# Replacements in a nanobody against single-stranded DNA-binding protein

The starting design is a 124-residue nanobody that lies across several strands and a neighbouring loop of a single-stranded DNA-binding protein. All structures and binding effects described here come from computation, not experiment.

Target: MKYIVSRIERVKKEGKAKETGNPYSLDFTNITVLVPVSDTDQYGSKETTYQYGSADNFAKLDALRGKLPCEVEMDLGIEMDKYGNPKTVFTDVKLPQAIKA

Starting nanobody: QVQLQESGGGLVQAGGSLRLSCAASEHYGNLETMGWFRQAPGKEREFVAAINVFPDFPYYADSVKGRFTISRDNAKRTQYLQMSSLKPEDTAVYYCAASDSNNLGSFEESYDYWGQGTQVTVSS

Here is the predicted structure of the unmutated complex.
């Protein structure tokens, strides 16, 4: 399906949770898309963000640098988090045919 | 502040169909996930289905897969649960739920807002 991508973000961070002291590790790529809104109290667009694999996937999207917002073909999937909750993620990003430098 | 109101519950024969609706208050503009839970007498409340507001991407409990369909009407700020091939074990109070997070969430703790519930009774 085609989405208008407005922002791509690399998240790689380690630390300890303040409330529990438990170690945590964040390692993912975020893709933010524009969502049309039209209802009684609003119109225009809002943003919605889903993860696209690990932080390593950030570099795979470098062809989009400087070109956002733009239309990108992507697939959706379900992943289970460490607590067994399902979450929606982007599972495949189909960039246009390779851009020659 | 966000208020959810279920409707469409009732009595139906086994094998029948029923459509539940959940309408949101006018303060609904930032919700990202909507879901349905149900509670039979004497049992814990259990997950039924959830859907991201965008993209329209549903997730179902195994017990209802292929029989229930969750959907949305964005313009009306309403979600629907179409229930088909109903069984007596589907008898429960059905609760609409919603979250500001786009995580689907199959646990109650994932949801910030809850409706009052609507009774569904499936006779044998």
């Amino acid at each position: 399906m085609k989405y208008i991508v407005s922002r791509i973000e690399r998240v790689k961070k380690e630390g300890k949770a303040k409330e529990t002291g438990n170690p945590y590790s964040l390692d993912f790529t975020n893709i933010t898309v524009l969502v049309p809104v039209s209802d009684t109290d609003q119109y225009g667009s809002k943003e919605t963000t889903y993860q696209y694999g690990s932080a390593d996937n950030f570099a795979k999207l470098d062809a989009l640098r400087g070109k956002l917002p733009c239309e990108v073909e992507m697939d959706l999937g379900i992943e289970m988090d460490k607590y067994g909750n399902p979450k929606t993620v982007f599972t495949d990003v189909k960039l246009p045919q390779a851009i020659k430098a | 502040q966000v208020q959810l109101q279920e409707s469409g519950g009732g009595l139906v024969q086994a094998g029948g169909s029923l459509r539940l609706s959940c309408a949101a208050s006018e303060h609904y503009g930032n919700l990202e996930t909507m879901g349905w839970f149900r509670q039979a007498p004497g049992k814990e409340r259990e997950f039924v289905a959830a859907i991201n507001v965008f993209p329209d991407f549903p997730y179902y409990a195994d017990s209802v897969k292929g029989r229930f369909t969750i959907s949305r009407d964005n313009a009306k700020r309403t979600q629907y649960l179409q229930m088909s091939s109903l069984k007596p074990e589907d008898t429960a109070v059905y609760y609409c739920a919603a979250s500001d997070s786009n995580n689907l969430g199959s646990f109650e703790e994932s949801y910030d807002y809850w409706g009052q519930g609507t009774q569904v009774t499936v006779s044998s």

Residues are numbered sequentially along each chain, not by an antibody scheme. The binder's CDR2 covers a largely hydrophobic surface: Phe54 meets target Tyr3, Val33 and Val35, Pro55 meets Tyr3, Tyr50 and Leu76, Phe57 lies over Leu76, Gly77, Ile78 and Thr88, and Tyr59 rests on Met80 and Pro86.

Polar contacts surround this patch. Binder Glu32 in CDR1 forms a salt bridge with target Lys46, and framework Arg77 pairs with target Asp39 and Asp41. Binder Asn52 hydrogen-bonds to target Thr88, while in CDR3, Asn102 bonds to the backbone of target Thr49 and Ser106 to target Asn85.

1. G29S/P55V. Binder Gly29 grazes target Gln42 and Lys46, and Pro55 sits against target Tyr3, Tyr50 and Leu76. The mutant is predicted to bind more tightly than the start, and both replacements carry forward. Ser29 hydrogen-bonds to target Asp39 and leans on Gln42, while Val55 keeps the proline's partners. Binder Phe54 gains target Lys46 but loses Tyr3 and a backbone hydrogen bond to Tyr50. The added hydroxyl or a less constrained CDR2 may help, but their contributions cannot be separated.

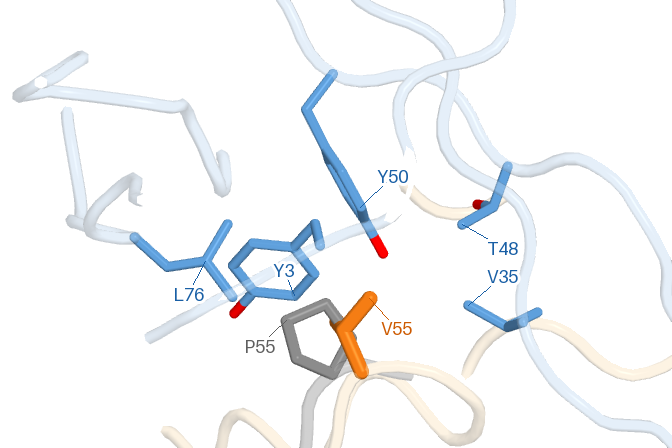
P55V beside target Tyr3, Tyr50 and Leu76, with the old side chain gray, the new one orange and target residues blue. These views use one predicted model apiece and draw its polar contacts as dashes; the text counts only contacts that most of the models share.

2. F54D/F57W. Binder Phe54 now contacts target Val35, Val37 and Lys46, and Phe57 covers target Leu76, Gly77, Ile78 and Thr88. By the score, this mutant is far inferior to the best design so far. It cannot be placed reliably on the target, so its contacts are unknown. A carboxylate among valines would be costly to strip of water, and tryptophan may be too bulky for its site.

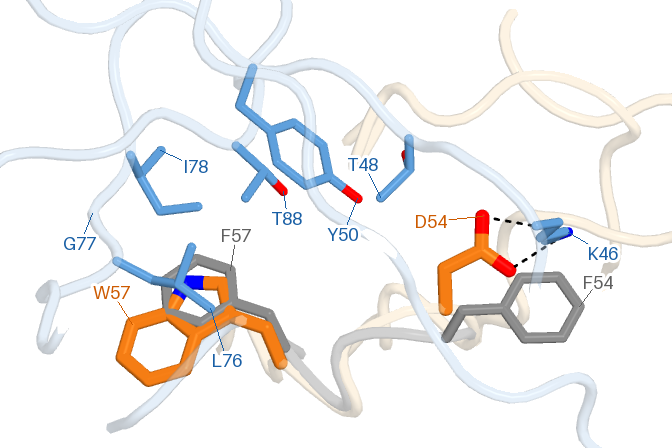
F54D and F57W with target Lys46, Tyr50, Leu76 and Ile78.

3. L104V/F107Y. In CDR3, Leu104 only brushes target Ile78, Pro86 and Thr88, while Phe107 rests against target Tyr83 and Asn85. Predicted binding is weaker. Val104 just reaches target Lys87, which binder Asn103 now also contacts, and Tyr107 keeps Asn85 but loses Tyr83. Reduced packing along this edge may explain the decline.

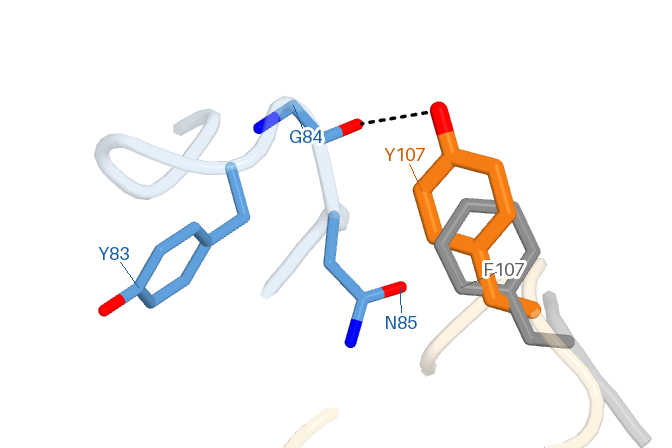
F107Y near target Tyr83, Gly84 and Asn85.

4. E32G/S106P. Binder Glu32 pairs with target Lys46 and hydrogen-bonds to Thr48. Binder Ser106 bonds to target Asn85 through both backbone and side chain, and touches Pro86. The mutant is predicted to bind much more weakly, with no dependable bound arrangement. Either replacement could be responsible, since glycine cannot form the salt bridge and proline has neither a hydroxyl nor a backbone NH.

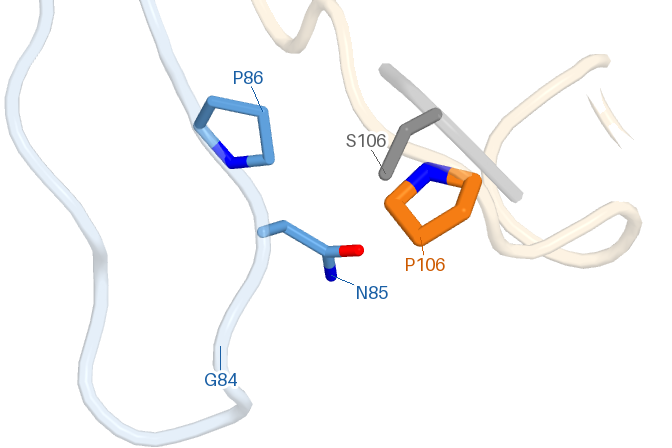
S106P next to target Gly84, Asn85 and Pro86.

5. E32Q/F57I. Binder Glu32 engages target Lys46 and Thr48, and Phe57 spans target Leu76 to Ile78, along with Thr88. The result is far inferior by the score, and the docking is too uncertain to interpret. Glutamine keeps the glutamate's length without its charge, and isoleucine keeps hydrophobicity without a flat ring. One or both of those missing features probably matter.

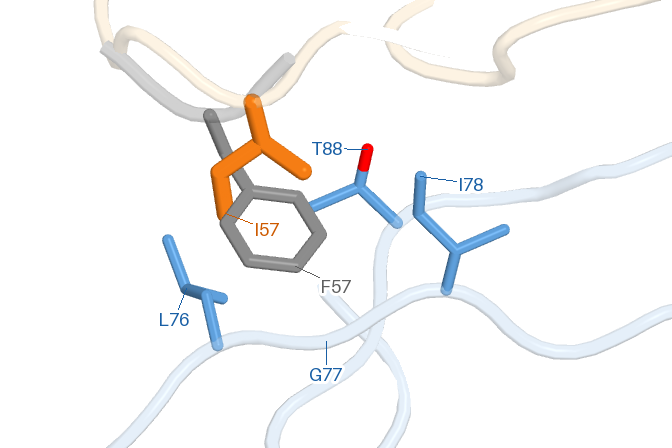
F57I over target Leu76, Gly77, Ile78 and Thr88.

6. F54N/F57P. Binder Phe54 sits by target Val35, Val37 and Lys46, and Phe57 on the strand around target Gly77. Much weaker binding is predicted. No trustworthy complex emerges, but removing both rings presumably sacrifices considerable hydrophobic contact, and proline may also distort CDR2.

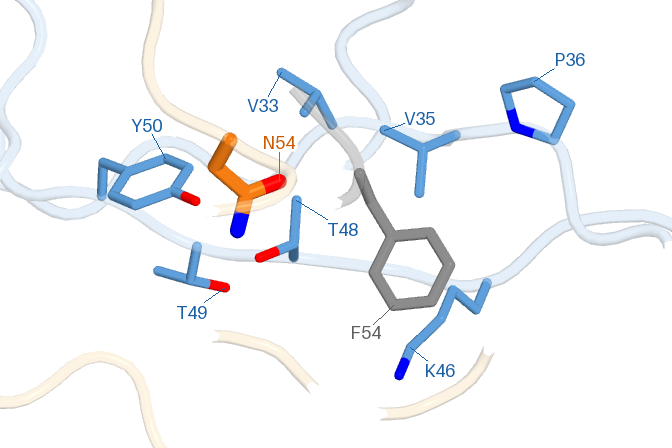
F54N, laid onto the earlier design's pose, among target Val35, Lys46, Thr48 and Tyr50.

7. E32N/G105A. Binder Glu32 holds target Lys46 and Thr48, while Gly105 lies at the fringe of target Asn85 and Pro86. By the score the mutant is far inferior, and its position on the target is unresolved. Asparagine, shorter and neutral, would give up the salt bridge. The alanine methyl could also crowd the interface or restrict the bend of CDR3.

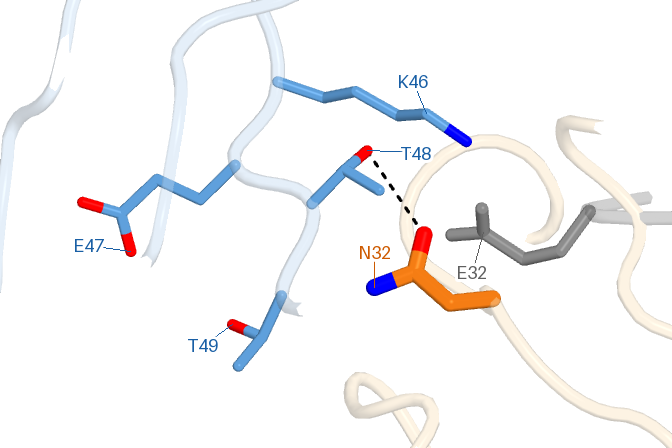
E32N opposite target Lys46, Glu47, Thr48 and Thr49.

8. S29F/Y59L. Binder Ser29 hydrogen-bonds to target Asp39 and touches Gln42, and Tyr59 lies against target Ile78, Met80 and Pro86. This pair is predicted to bind far more weakly and gives no reliable geometry. Phenylalanine may be ill suited to the polar, acidic target loop, and leucine may cover too little of the tyrosine's patch.

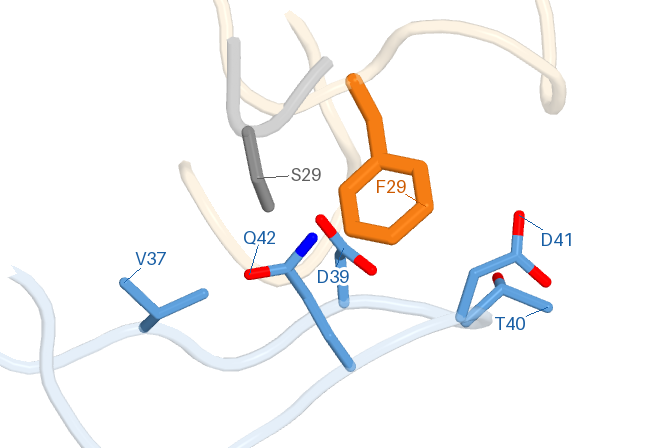
S29F, laid onto the earlier design's pose, by target Asp39, Asp41 and Gln42.

9. S29N/F57M. Binder Ser29 contacts target Asp39 and Gln42, and Phe57 contacts target Leu76, Gly77, Ile78 and Thr88. Predicted binding is essentially unchanged, and neither replacement is kept. Asn29 touches target Gln42 and hydrogen-bonds to it in place of Asp39. Met57 retains all the ring's partners, suggesting that a long, flexible hydrophobic chain can stand in for an aromatic one here.

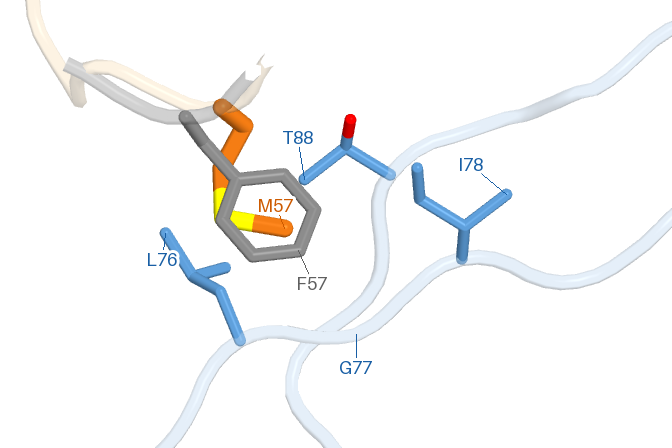
F57M against target Leu76, Gly77, Ile78 and Thr88.

10. Y28F/F107H. Binder Tyr28 makes only glancing contact with target Asp39, and Phe107 meets target Tyr83 and Asn85. The mutant is about level by the score, so the best design so far stands. Phe28 has no lasting target contact, and His107 still rests on Asn85. Target Tyr83 drops out here without evident cost, so its loss alone is unlikely to explain mutant 3.

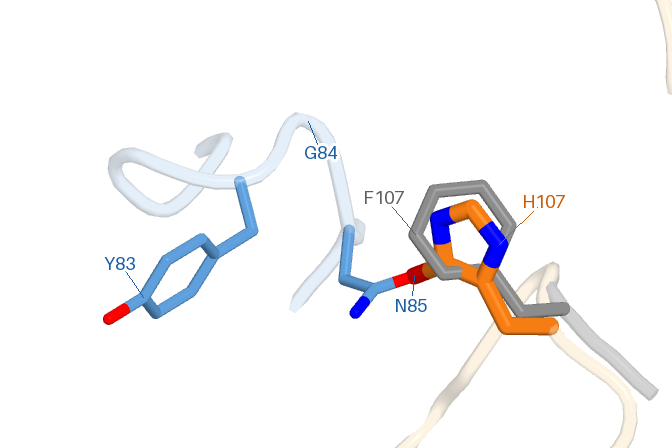
F107H alongside target Tyr83, Gly84 and Asn85.

11. Y59L/S110T. Binder Tyr59 covers target Ile78, Met80 and Pro86, whereas Ser110 scarcely reaches target Asn85. The prediction is much weaker binding, without a credible placement. Leu59 has now fared badly with two different companions, which points to a need for the broad tyrosine ring, although neither mutant isolates it.

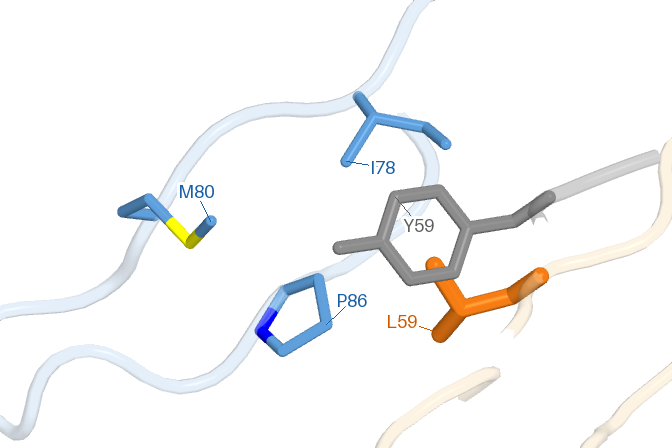
Y59L facing target Ile78, Met80 and Pro86.

12. S29E/N52L. Binder Ser29 bonds to target Asp39 and touches Gln42, and Asn52 rests on target Tyr50 while bonding to Thr88. The mutant is inferior by the score. The nanobody shifts: Glu29 meets target Val37 and Ser38, bonding to the latter's backbone, and Leu52 moves to target Pro86 and Lys87. Binder Phe54, Val55 and Phe57 lose target Lys46, Tyr50 and Leu76 respectively. Binder His27 gains target Asp41 and Gln42, but binder Glu26 also approaches the like-charged Asp41. Loosened CDR2 packing and repulsion plausibly outweigh the new contacts.

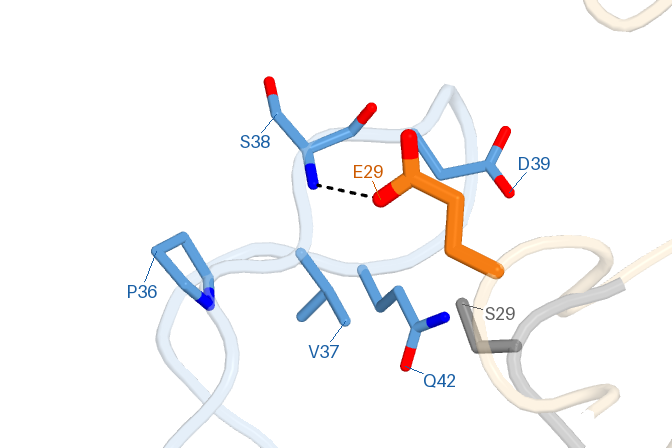
S29E near target Val37, Ser38, Asp39 and Gln42.

13. D100L/S106T. Binder Asp100 has no persistent target contact, and Ser106 hydrogen-bonds to target Asn85 and touches Pro86. Tighter binding is predicted, and this becomes the best design so far, with both replacements carried forward. Leu100 also makes no stable contact. Thr106 keeps the side-chain bond to Asn85 and the contact with Pro86, though not the backbone bond. The contacts do not explain the gain, which may come from a steadier CDR3.

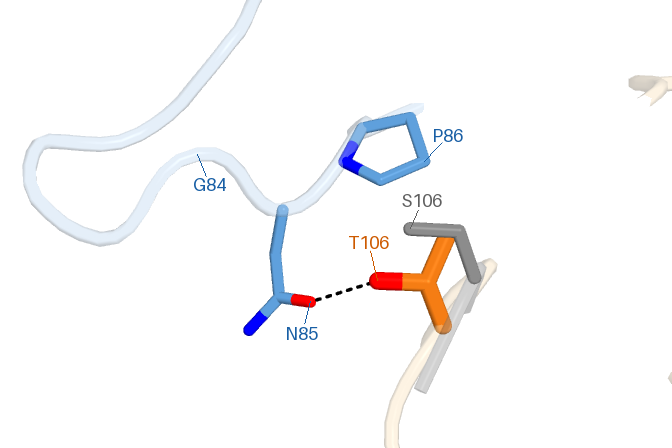
S106T beside target Gly84, Asn85 and Pro86.

14. F57I/N103L. Binder Phe57 still covers target Leu76, Gly77, Ile78 and Thr88, while Asn103 has no regular partner on the target. Against the new best design, the mutant is far inferior by the score. Ile57 loses Gly77, and Leu103 merely skims target Lys87. Binder Asn102 loses a hydrogen bond to target Thr48, although binder Ser29 gains a backbone bond to target Lys46 and binder Leu104 settles on target Pro86. Branched isoleucine probably cannot lie against the strand as phenylalanine or methionine can.

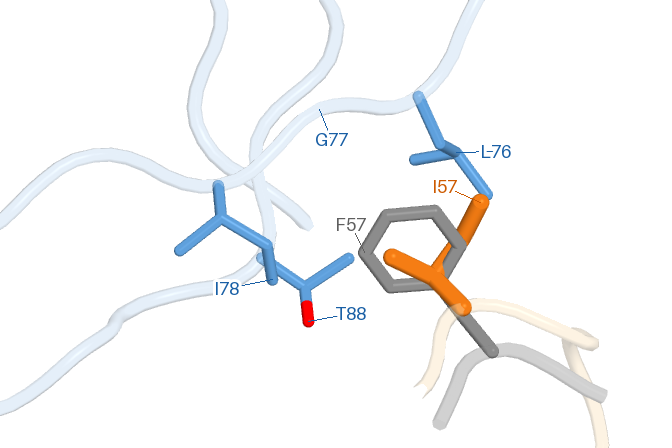
F57I with target Leu76, Gly77, Ile78 and Thr88.

15. F54N/F57I. Binder Phe54 touches target Val35, Val37 and Lys46, and Phe57 occupies the patch around target Gly77. The mutant is predicted to bind much more weakly. Asn54 keeps only Val35, and Ile57 again misses Gly77. Binder Asn52 and Tyr59 lose their packing against target Tyr50 and Met80 respectively. The backbone bond from binder Ser29 to target Lys46 reappears, but apparently cannot offset the thinner hydrophobic contact.

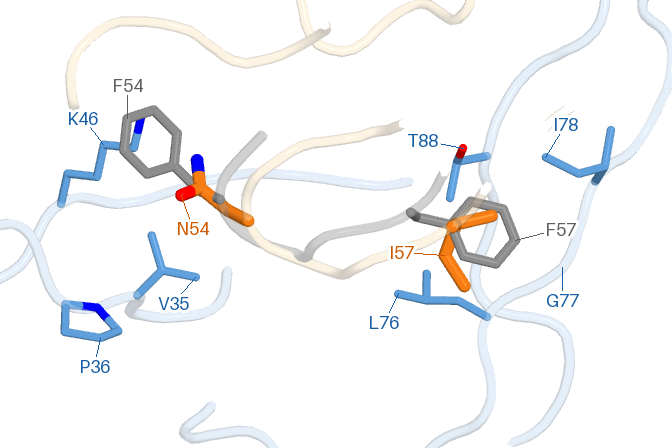
F54N and F57I with target Val35, Lys46, Leu76 and Ile78.

16. V55H/L104T. Binder Val55 nestles against target Tyr50 and Leu76, and Leu104 lightly contacts target Ile78, Pro86 and Thr88. By the score this is a far inferior design, with no well-defined binding mode. Histidine may be too large and polar for a site that accepts proline and valine. Shortening Leu104, as in mutant 3, could also contribute.

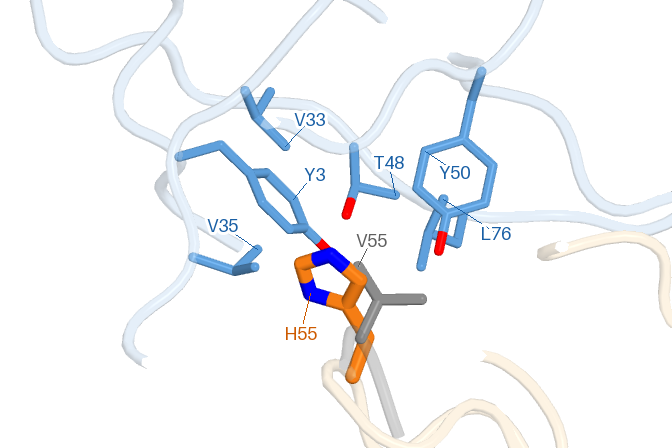
V55H among target Tyr3, Val33, Tyr50 and Leu76.

17. N52D/F57I. Binder Asn52 touches target Tyr50 and bonds to Thr88, which Phe57 also contacts along with target Leu76 to Ile78. Predicted binding is far weaker. Asp52 bonds to Tyr50 instead of Thr88, and Ile57 once more lacks Gly77. Binder Glu32 and Asn102 both lose their bonds to target Thr48, and binder Tyr59 leaves target Met80. These losses seem to outweigh new links from binder Ser29 to target Lys46 and from binder Leu104 to target Ile78 and Pro86.

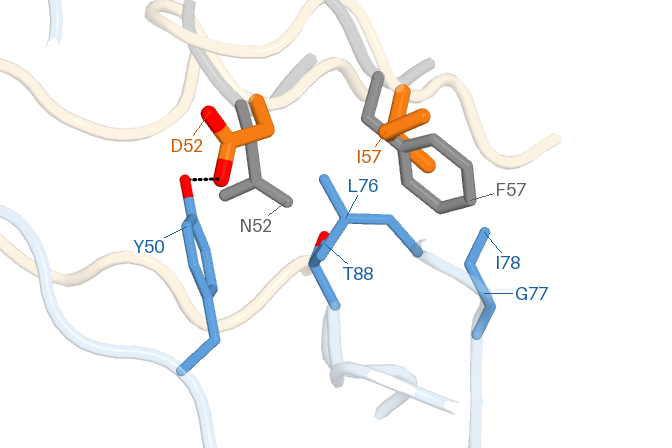
N52D and F57I by target Tyr50, Leu76, Ile78 and Thr88.

18. N52D/F107K. Binder Asn52 sits between target Tyr50 and Thr88, and Phe107 rests on target Asn85. The score marks the mutant as far inferior. Asp52 hydrogen-bonds to both its neighbours, while Lys107 hardly reaches target Tyr83 and Asn85. Binder Leu104 gains packing and a backbone bond with target Pro86, and binder Phe54 trades target Val37 for Thr48. However, binder Glu32 loses its bond to target Thr48, and binder Arg77 its salt bridge with target Asp41. Burying a charge at position 52 may cost more than the extra bond returns, and losing the ring at 107 may add to that.

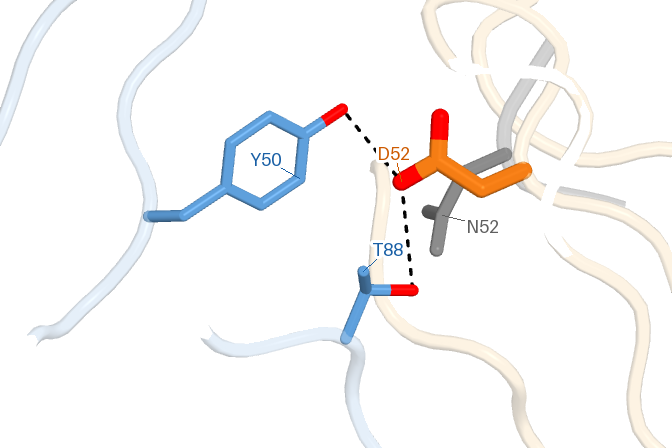
N52D with target Tyr50 and Thr88.

The best design overall is mutant 13, which carries G29S/P55V/D100L/S106T. It is far superior to the start by the score, and its interface is predicted with moderate confidence.

Final nanobody: QVQLQESGGGLVQAGGSLRLSCAASEHYSNLETMGWFRQAPGKEREFVAAINVFVDFPYYADSVKGRFTISRDNAKRTQYLQMSSLKPEDTAVYYCAASLSNNLGTFEESYDYWGQGTQVTVSS

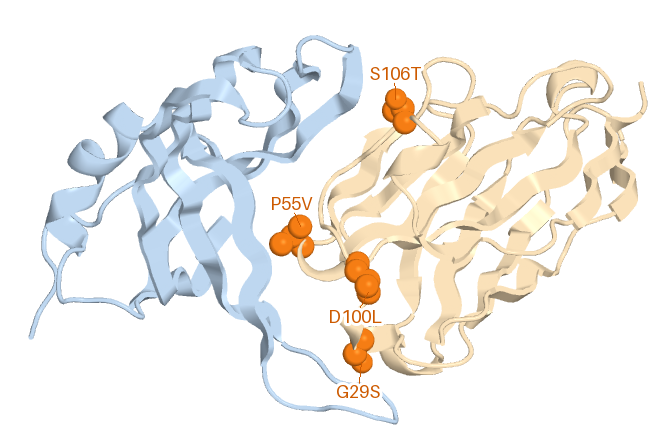
The whole final complex, with the target pale blue, the binder pale orange and the side chains changed by G29S/P55V/D100L/S106T as orange spheres.

Because every mutant changes two residues, preferences at single positions remain inferences. The predictions favor a hydrophobic CDR2 face: Phe54 against target Val35, Val37 and Lys46, compact Val55 against target Tyr50 and Leu76, and the Tyr59 ring across target Ile78, Met80 and Pro86. Binder position 57 appears to need a side chain that reaches target Gly77, as phenylalanine and methionine do.

Around that face, they favor matched polar groups: acidic Glu32 at target Lys46, basic Arg77 at target Asp41, neutral Asn52 at target Thr88, and small, polar Ser29 near the acidic loop. In CDR3, the best design has Asn102 bonding to target Thr48 and Thr49, Thr106 and a ring at 107 against target Asn85, and Leu100 outside the contact surface.

The predictions disfavor designs that remove the charge at binder position 32, put aspartate or leucine at 52, make 54 or 55 polar, place isoleucine at 57 or leucine at 59, or shorten Leu104. In these models, extra hydrogen bonds at the rim do not make up for disrupted hydrophobic packing at the centre.